Student: The target is a bacterial PIN domain-containing protein: MIRAVIDTNVMFEGLTKRDSAGTLILRAWRAGLFQSCVSLALQYEYLDVLARKLSPPRWQRVQPVLGSLLRSAEPIISHYRWRPSSPDPGDEFVIDCAMNARAWIVTYNVRDFELARFELGLVVLSPQEFLTQLSE

The starting nanobody, numbered sequentially like the target, is: EVQLVESGGGLVQPGRSLTLSCAASGFPPGSYQSGWYRQAPGKQRELVAAIDDRTIYYADSVKGRFTISRDNAKNSIYLQMNSLRPEDTALYYCARRRVSREPPTPKYWGQGTQVTVSS

Backbone model:
């Protein structure tokens, strides 16, 4: 079974748009078509970004869906040691989670992970590339 | 047996150019990421440039001066180094990693070629 870490930008799109690659990925997550992997740091980033960017009524509607997704995820203890990081602190959480979980990264910002791809041998896919891999 | 063999290093004056070459042999068929690392005395090894089917990466310190390229027919990669500075003095290594859906994969290293930039 494919193991994947879903970057926050994909989670946000999946919870806020009706017919996007992110939406399809979250449906696949709920259906158990891959094993989602989430560290505590990544969970907090999901919550922080959604709470800040959504109106209070929209955030309230999204919370139960996010909770259900997170309950089905494999919890990852991040013992991270890799520190030439992407410029974004959120990318560090994703890289550390994927490294410790031996999982793929799914993100709209593939370019931000180029150093991690070569240094750590991580698989980094766009949402569309990931959907293609799931249908194989 | 897989091998990576670097060549093209040497002693050059600041402002001049060098081209490093890396010939790969013995690797099974597949998609590979290849790159150039360097290590100066007393410093950590750093990735300078990398290339695969999808992207090219450059460290900030070499952008605009260095160019990585590859020749799949010769199973080789190259690093064109222009406007060389004393800070570029280092042992340069070629490295290669197989692209796989099941990471991690081993990273293979060459022996290195010395580049010295000095007046």
């Amino acid at each position: 079974m494919i193991r994947a870490v879903i970057d926050t930008n994909v989670m946000f799109e999946g919870l806020t748009k009706r017919d996007s690659a992110g939406t399809l990925i979250l449906r696949a997550w709920r259906a158990g078509l891959f094993q989602s992997c989430v560290s505590l740091a990544l969970q907090y980033e999901y919550l922080d970004v959604l709470a800040r960017k959504l109106s209070p009524p929209r955030w309230q509607r999204v919370q139960p869906v996010l909770g259900s997704l997170l309950r089905s995820a494999e919890p990852i203890i991040s013992h991270y040691r890799w520190r030439p990081s992407s410029p974004d602190p959120g990318d560090e959480f994703v890289i550390d989670c994927a490294m410790n979980a031996r999982a793929w990264i799914v993100t709209y910002n593939v370019r931000d992970f180029e150093l991690a791809r070569f240094e750590l041998g991580l698989v980094v896919l766009s949402p569309q590339e990931f959907l293609t891999q799931l249908s194989e | 047996e897989v091998q990576l063999v670097e060549s093209g290093g040497g002693l050059v004056q600041p402002g001049r150019s060098l081209t490093l070459s890396c010939a790969a042999s013995g690797f099974p068929p597949g998609s590979y990421q290849s790159g150039w690392y360097r290590q100066a005395p007393g410093k950590q090894r750093e990735l300078v440039a990398a290339i695969d089917d999808r992207t090219i990466y450059y460290a900030d310190s070499v952008k605009g001066r260095f160019t990585i390229s590859r020749d799949n027919a010769k199973n080789s990669i190259y690093l064109q180094m222009n406007s060389l500075r004393p800070e570029d003095t280092a042992l340069y290594y070629c490295a290669r990693r197989r692209v796989s859906r099941e990471p991690p994969t081993p990273k293979y290293w060459g022996q290195g070629t010395q580049v010295t930039v000095s007046s």

Tutor: Every structure and change in binding described here is predicted, not measured.

Student: Does S34A in the binder weaken or strengthen binding to the target?

Tutor: It strengthens predicted binding, so S34A enters the running best. In CDR1, S34 only grazes the target's F118, and alanine makes no lasting target contact. The contacts don't explain the gain.

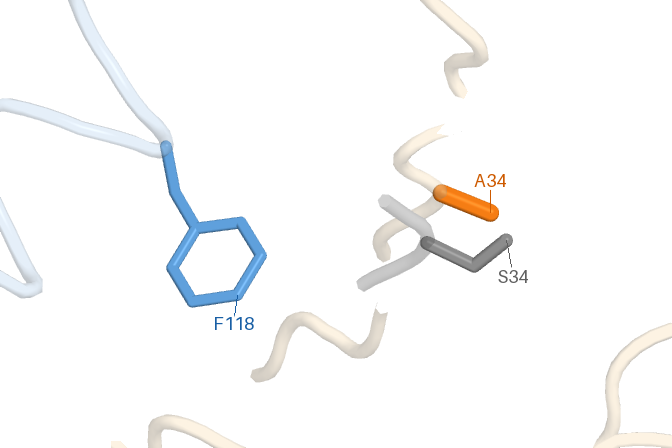
S34A near the target's F118, with the old side chain gray, the new one orange and target residues blue. In every panel, a dashed line is a polar contact in that particular model; the text follows the consensus of the predictions, so the two can differ.

Student: Is A50F an upgrade?

Tutor: No, a predicted downgrade. A50 in CDR2 rests against the target's F118. Phenylalanine reaches both F118 and the target's E114, but the binder's D52, T55 and Y57 lose their contact with F118 while its Y37 and L47 gain it. The larger side chain probably crowds a snug site, and alanine stays.

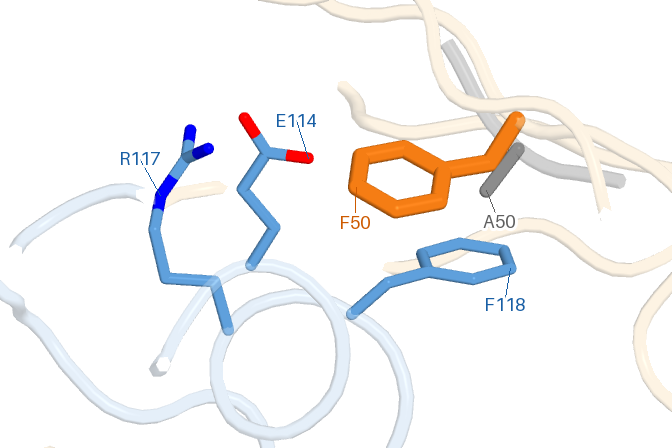
A50F with the target's E114, R117 and F118.

Student: Would Q33D/R97W strengthen how the binder grips the target?

Tutor: No, the predicted grip is far weaker. Q33 in CDR1 leans on the target's F118, while R97 in CDR3 hydrogen-bonds to that residue's backbone and lies against the target's G121. This candidate can't be placed reliably on the target, so its new contacts are unknown, and neither swap can be blamed alone.

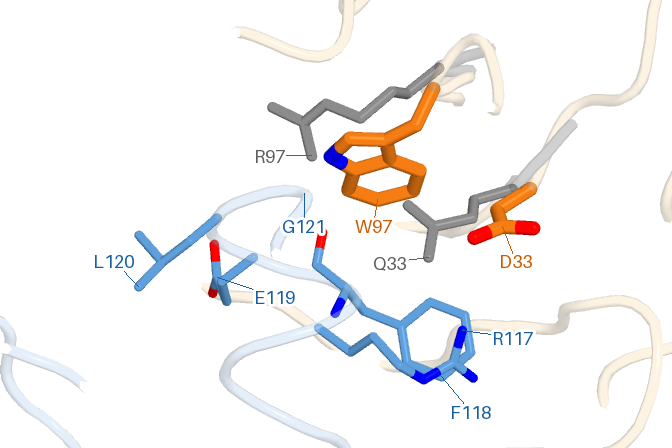
Q33D/R97W laid onto the earlier design's pose, with target residues R117 through G121.

Student: Weaker or stronger: the binder with R54K/R97T?

Tutor: Much weaker, by prediction. R54 in CDR2 sits near the target's R117, hydrogen-bonds to its V124 backbone and forms a salt bridge with its E129. Lysine keeps that charge, whereas threonine at 97 gives up both charge and reach, perhaps losing the bond to the target's F118 backbone. No dependable complex emerges to check that against.

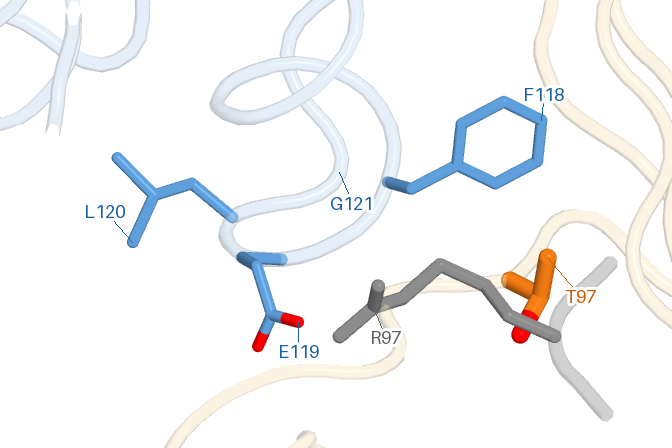
R97T with the target's F118, E119, L120 and G121.

Student: Does P104G do anything to binding at all?

Tutor: Yes, it weakens computed binding. P104 in CDR3 has no steady partner on the target. Glycine adds a backbone hydrogen bond to the target's L120, and the binder's P103 meets the target's L122, but framework residue Y37 loses its hydrogen bond to the target's E119. That loss, or a floppier loop, may outweigh the gains.

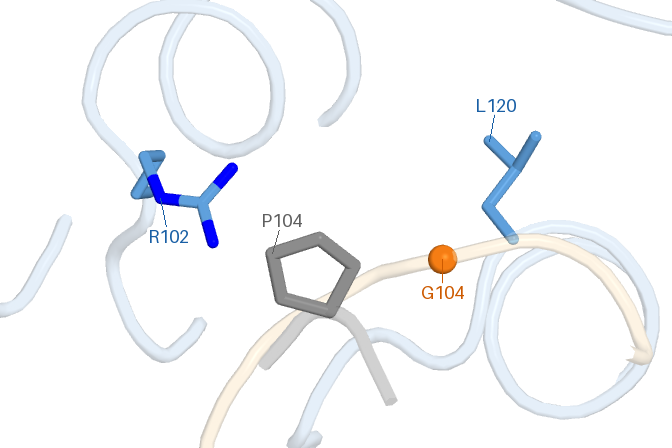
P104G with the target's R102 and L120.

Student: Does R97W/K107Y weaken or strengthen binding?

Tutor: It greatly weakens predicted binding. In the running best, these CDR3 residues donate hydrogen bonds to the target's backbone, R97 at F118 and K107 at E119. With both swapped, the binder's placement is uncertain. Bulky rings are probably poor substitutes for flexible, positive side chains that reach backbone oxygens.

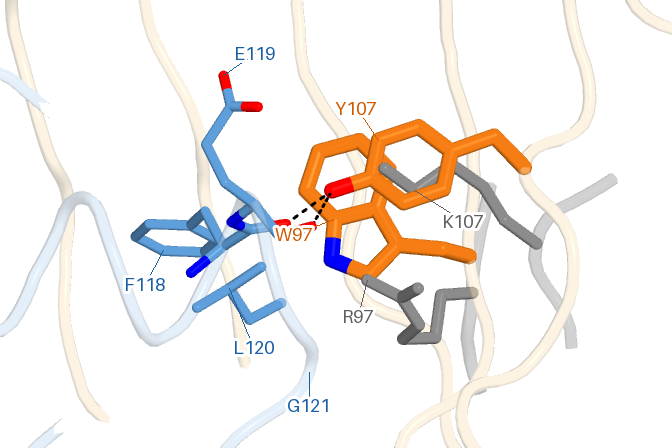
R97W/K107Y with target residues F118 through G121.

Student: Is Q33Y/D52P an upgrade?

Tutor: No, a large predicted downgrade. The binder's Q33 and D52 both touch the target's F118, and D52, in CDR2, also forms a salt bridge with the target's R117. Proline removes that charge and constrains the backbone, while tyrosine adds bulk. Either could hurt, but there is no trustworthy bound structure to show how.

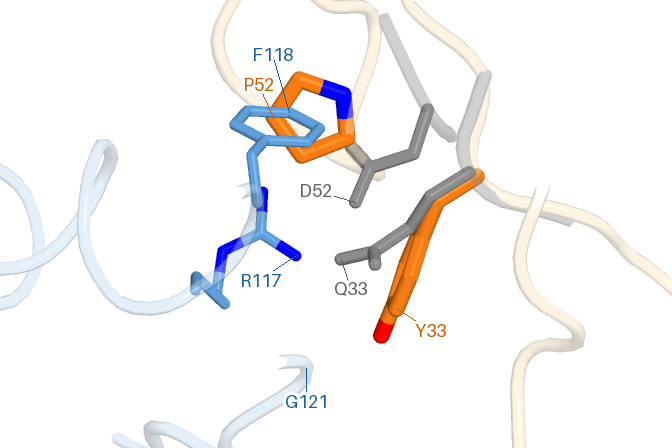
Q33Y/D52P laid onto the earlier design's pose, with the target's R117, F118 and G121.

Student: Would T55S/P104F strengthen the binder's grip?

Tutor: Yes, it strengthens modelled binding, and both swaps join S34A in the running best. In CDR2, T55 rests on the target's F118, whereas serine hydrogen-bonds to the target's E114 and R117. In CDR3, phenylalanine turns an unengaged position into one that nestles among the target's M99, R102, L120 and L122, with a backbone hydrogen bond to its G121. Covering that largely hydrophobic patch plausibly helps, though the serine may contribute too.

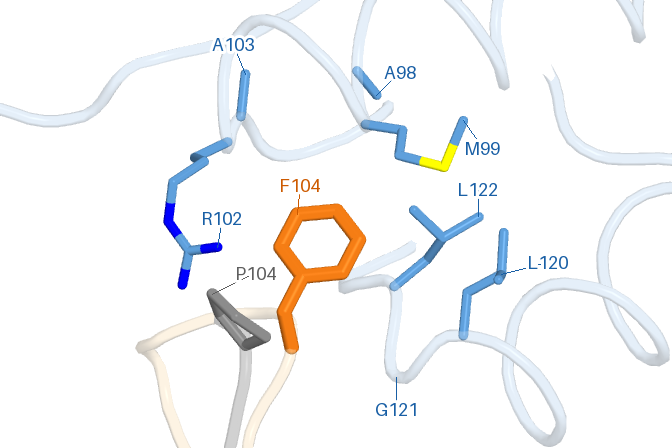
P104F with the target's M99, R102, L120, G121 and L122.

Student: Weaker or stronger: the binder with K107D?

Tutor: Far weaker, in the prediction. K107 holds the target's E119 through both a salt bridge and a hydrogen bond to its backbone. With aspartate, no convincing binding arrangement appears. This swap comes alone, so the loss belongs to it, probably because a negative charge now faces another.

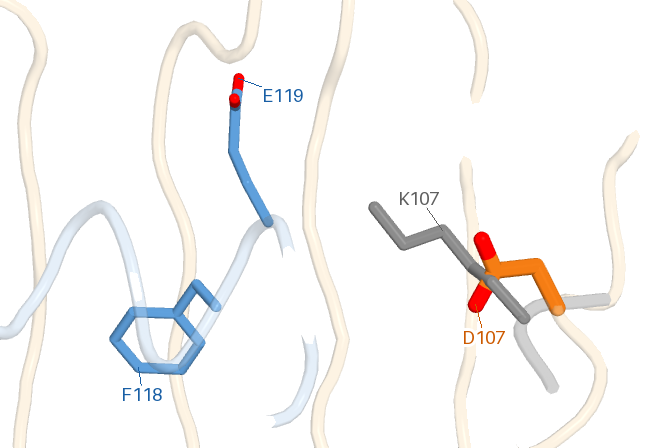
K107D with the target's F118 and E119.

Student: Does S100F/K107N do anything to binding at all?

Tutor: Yes, it is predicted to weaken it. Position 100 in CDR3 only brushes the target's V123, as serine or phenylalanine. Asparagine at 107 loses both of lysine's links to the target's E119, and the binder's Y37 loses its hydrogen bond there too. Those losses look the likelier cause.

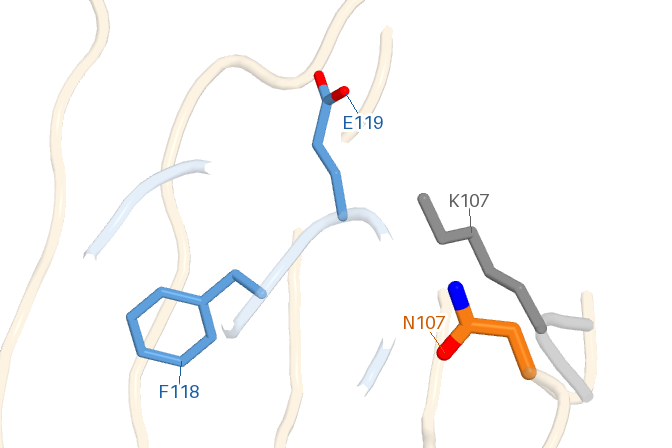
K107N with the target's F118 and E119.

Student: Does S55E/F104Y weaken or strengthen binding to the target?

Tutor: It weakens computed binding. Where S55 hydrogen-bonds to the target's E114 and R117, glutamate pairs with R117 and touches the target's F118, but puts negative charge beside E114, which the binder's Y57 now contacts. Tyrosine at 104 still meets the target's M99 and R102 and bonds to the M99 backbone, yet loses L120, L122 and the backbone bond to G121. Either repulsion or a poorer fit in that patch could be responsible.

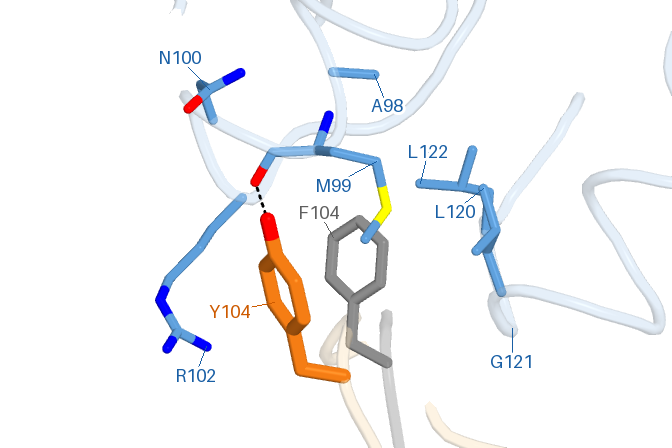
F104Y with the target's M99, R102, L120, G121 and L122.

Student: Is S100T/F104L an upgrade?

Tutor: Yes, a predicted upgrade, and this candidate becomes the running best. Threonine at 100 skims the target's V123 just as serine does. Leucine keeps phenylalanine's contacts with the target's M99, R102, L120 and L122, and the backbone bond to G121. It may fit more comfortably, but these unchanged contacts don't explain the gain or say which swap supplies it.

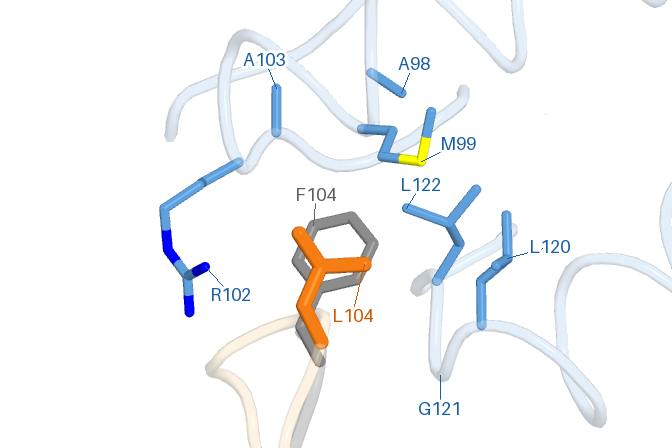
F104L with the target's M99, R102, L120, G121 and L122.

Student: Would R97Y strengthen how the binder grips the target?

Tutor: No, it sharply weakens the expected grip. R97 here hydrogen-bonds to the backbone of the target's F118 and E119 and lies against its G121. With tyrosine, the binder finds no well-defined position. This single swap shows that R97 matters in itself, probably because arginine can donate several hydrogen bonds from one tip, as tyrosine, tryptophan and threonine cannot.

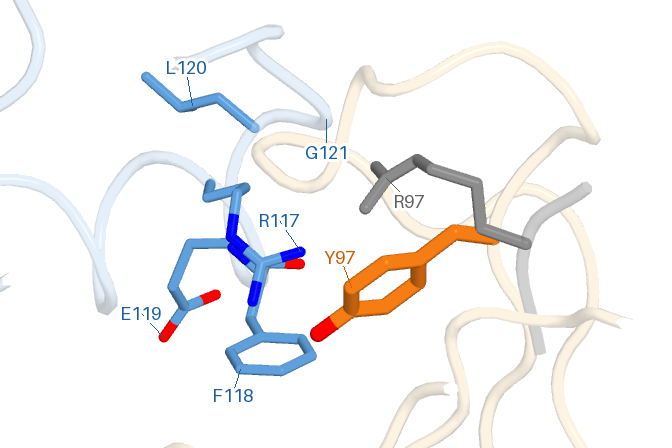
R97Y laid onto the earlier design's pose, with target residues R117 through G121.

Student: Weaker or stronger: the binder with L104Y/K107M?

Tutor: Much weaker, as modelled. Tyrosine bonds to the backbone of the target's M99 and touches its R102, but gives up leucine's hold on L120, G121 and L122. Methionine only grazes the target's F118, and the bonds from the binder's K107 and Y37 to the target's E119 disappear. Damage at two sites may explain the size of the drop.

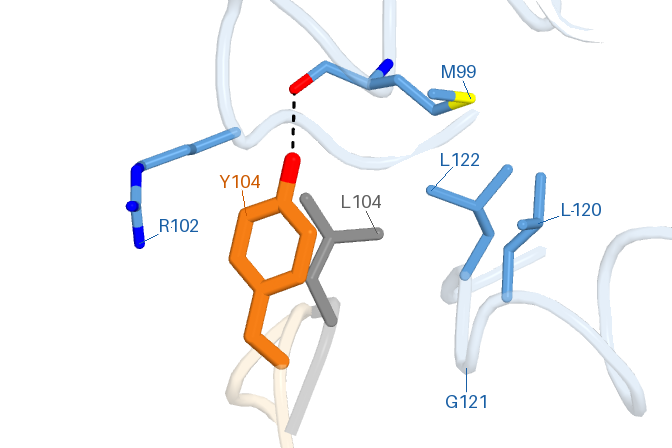
L104Y with the target's M99, R102, L120, G121 and L122.

Student: Does E102D/P103L do anything to binding at all?

Tutor: Yes, it greatly weakens predicted binding. The binder's E102 in CDR3 forms a salt bridge with the target's R102, which the shorter aspartate loses. Leucine at 103 keeps proline's packing against the target's R102, A103 and L122 and adds V123, but drops the backbone hydrogen bond to R102. Next door, the binder's L104 loses the target's M99, L120 and G121, suggesting that the loop shifts.

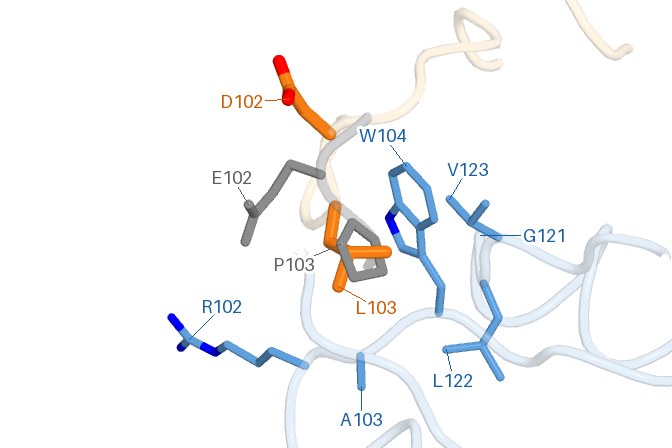
E102D/P103L with the target's R102, A103, L122 and V123.

Student: Does S55R/Y57K weaken or strengthen binding?

Tutor: It weakens computed binding severely. S55 hydrogen-bonds to the target's E114 and R117, and Y57, also in CDR2, lies across the target's E114, L115 and F118. The candidate has no reliable bound position. Positive charges might seem to suit E114, but R117 is close by and may repel them, and tyrosine's broad ring is gone.

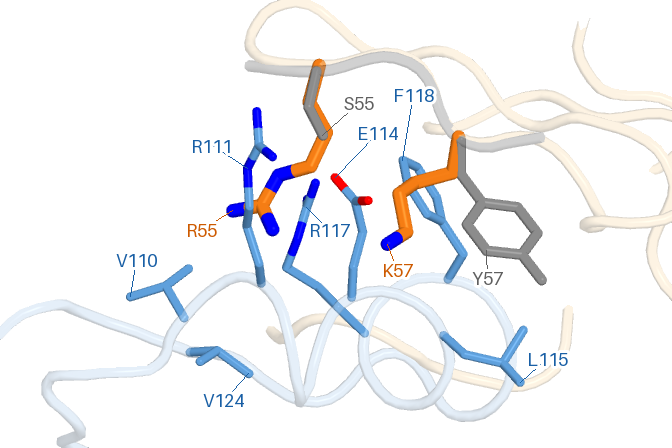
S55R/Y57K laid onto the earlier design's pose, with the target's E114, L115, R117 and F118.

Student: Is D52Y an upgrade?

Tutor: No, a steep predicted downgrade. D52 pairs with the target's R117 and sits against its F118. Tyrosine cannot form that salt bridge and needs much more room. Either may explain the loss, though the new complex is too uncertain to read contacts from.

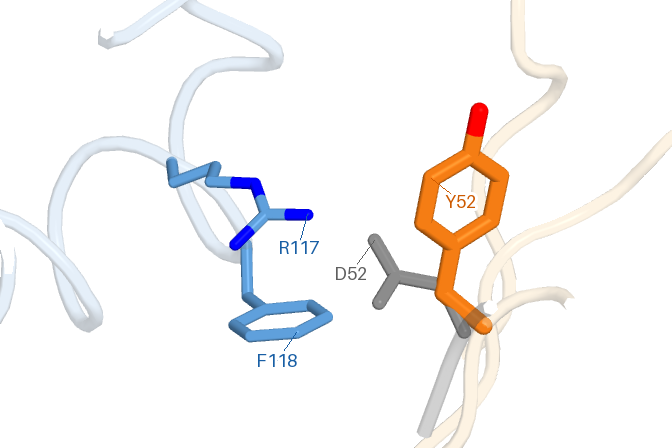
D52Y with the target's R117 and F118.

Student: Would A34D/L104V strengthen the binder's grip?

Tutor: No, the modelled grip is far weaker. Valine is shorter than leucine and only skims the target's R102, L120 and G121. Position 34 has no steady target contact either way, though a charge there might disturb the nanobody's fold. The binder's Y37 and R101 also lose their hydrogen bonds to the target's E119 and Q133, respectively. The two swaps' effects can't be separated.

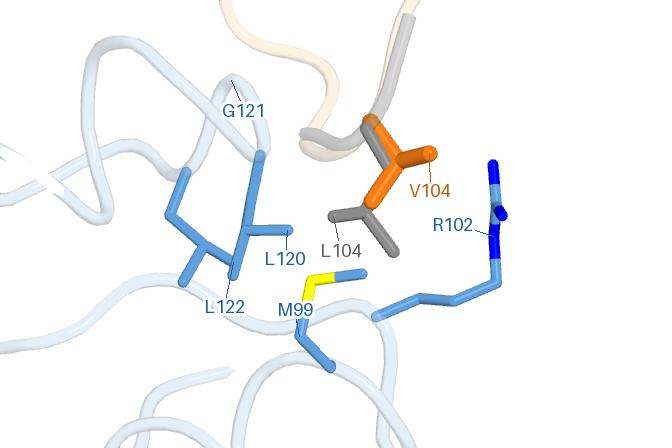
L104V with the target's M99, R102, L120, G121 and L122.

Student: Which design comes out best overall?

Tutor: The one carrying S34A/T55S/S100T/P104L, which is predicted to bind far better than the start and has a confidently modelled interface. Its sequence is: EVQLVESGGGLVQPGRSLTLSCAASGFPPGSYQAGWYRQAPGKQRELVAAIDDRSIYYADSVKGRFTISRDNAKNSIYLQMNSLRPEDTALYYCARRRVTREPLTPKYWGQGTQVTVSS

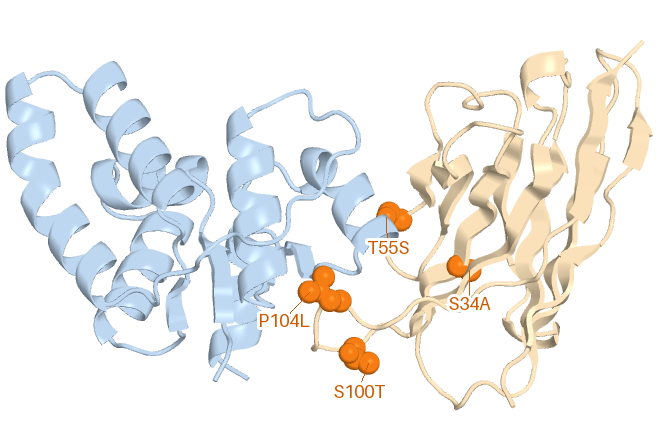
The whole final complex, with the target pale blue, the binder pale orange and the side chains that differ from the start as orange spheres.

Student: So what does this target want from a binder?

Tutor: The predictions favor a binder that surrounds the target's F118 and satisfies the charges on either side of it. The binder's Q33, A50, D52 and Y57 enclose that ring, with a small side chain preferred at 50. Acidic D52 pairs with the target's R117, and small, polar S55 bridges R117 and the target's E114. Long, positive side chains suit binder positions 97 and 107: arginine bonds to the target's backbone at F118 and E119, while lysine holds E119 alongside the binder's Y37.

They also favor a sizeable hydrophobic residue at binder position 104, leucine or phenylalanine, against the target's M99, L120 and L122, with the binder's E102 and P103 engaging the target's R102. That evidence comes mostly from paired swaps. Alanine at binder position 34 helps on its own, for reasons the contacts don't reveal.

They disfavor aromatic bulk at binder positions 50, 52 and 97, negative charge at 107, and glycine at 104. With less certainty about the individual swaps, they also argue against a neutral residue at 107, tyrosine or valine at 104, and charges at 34 or 55.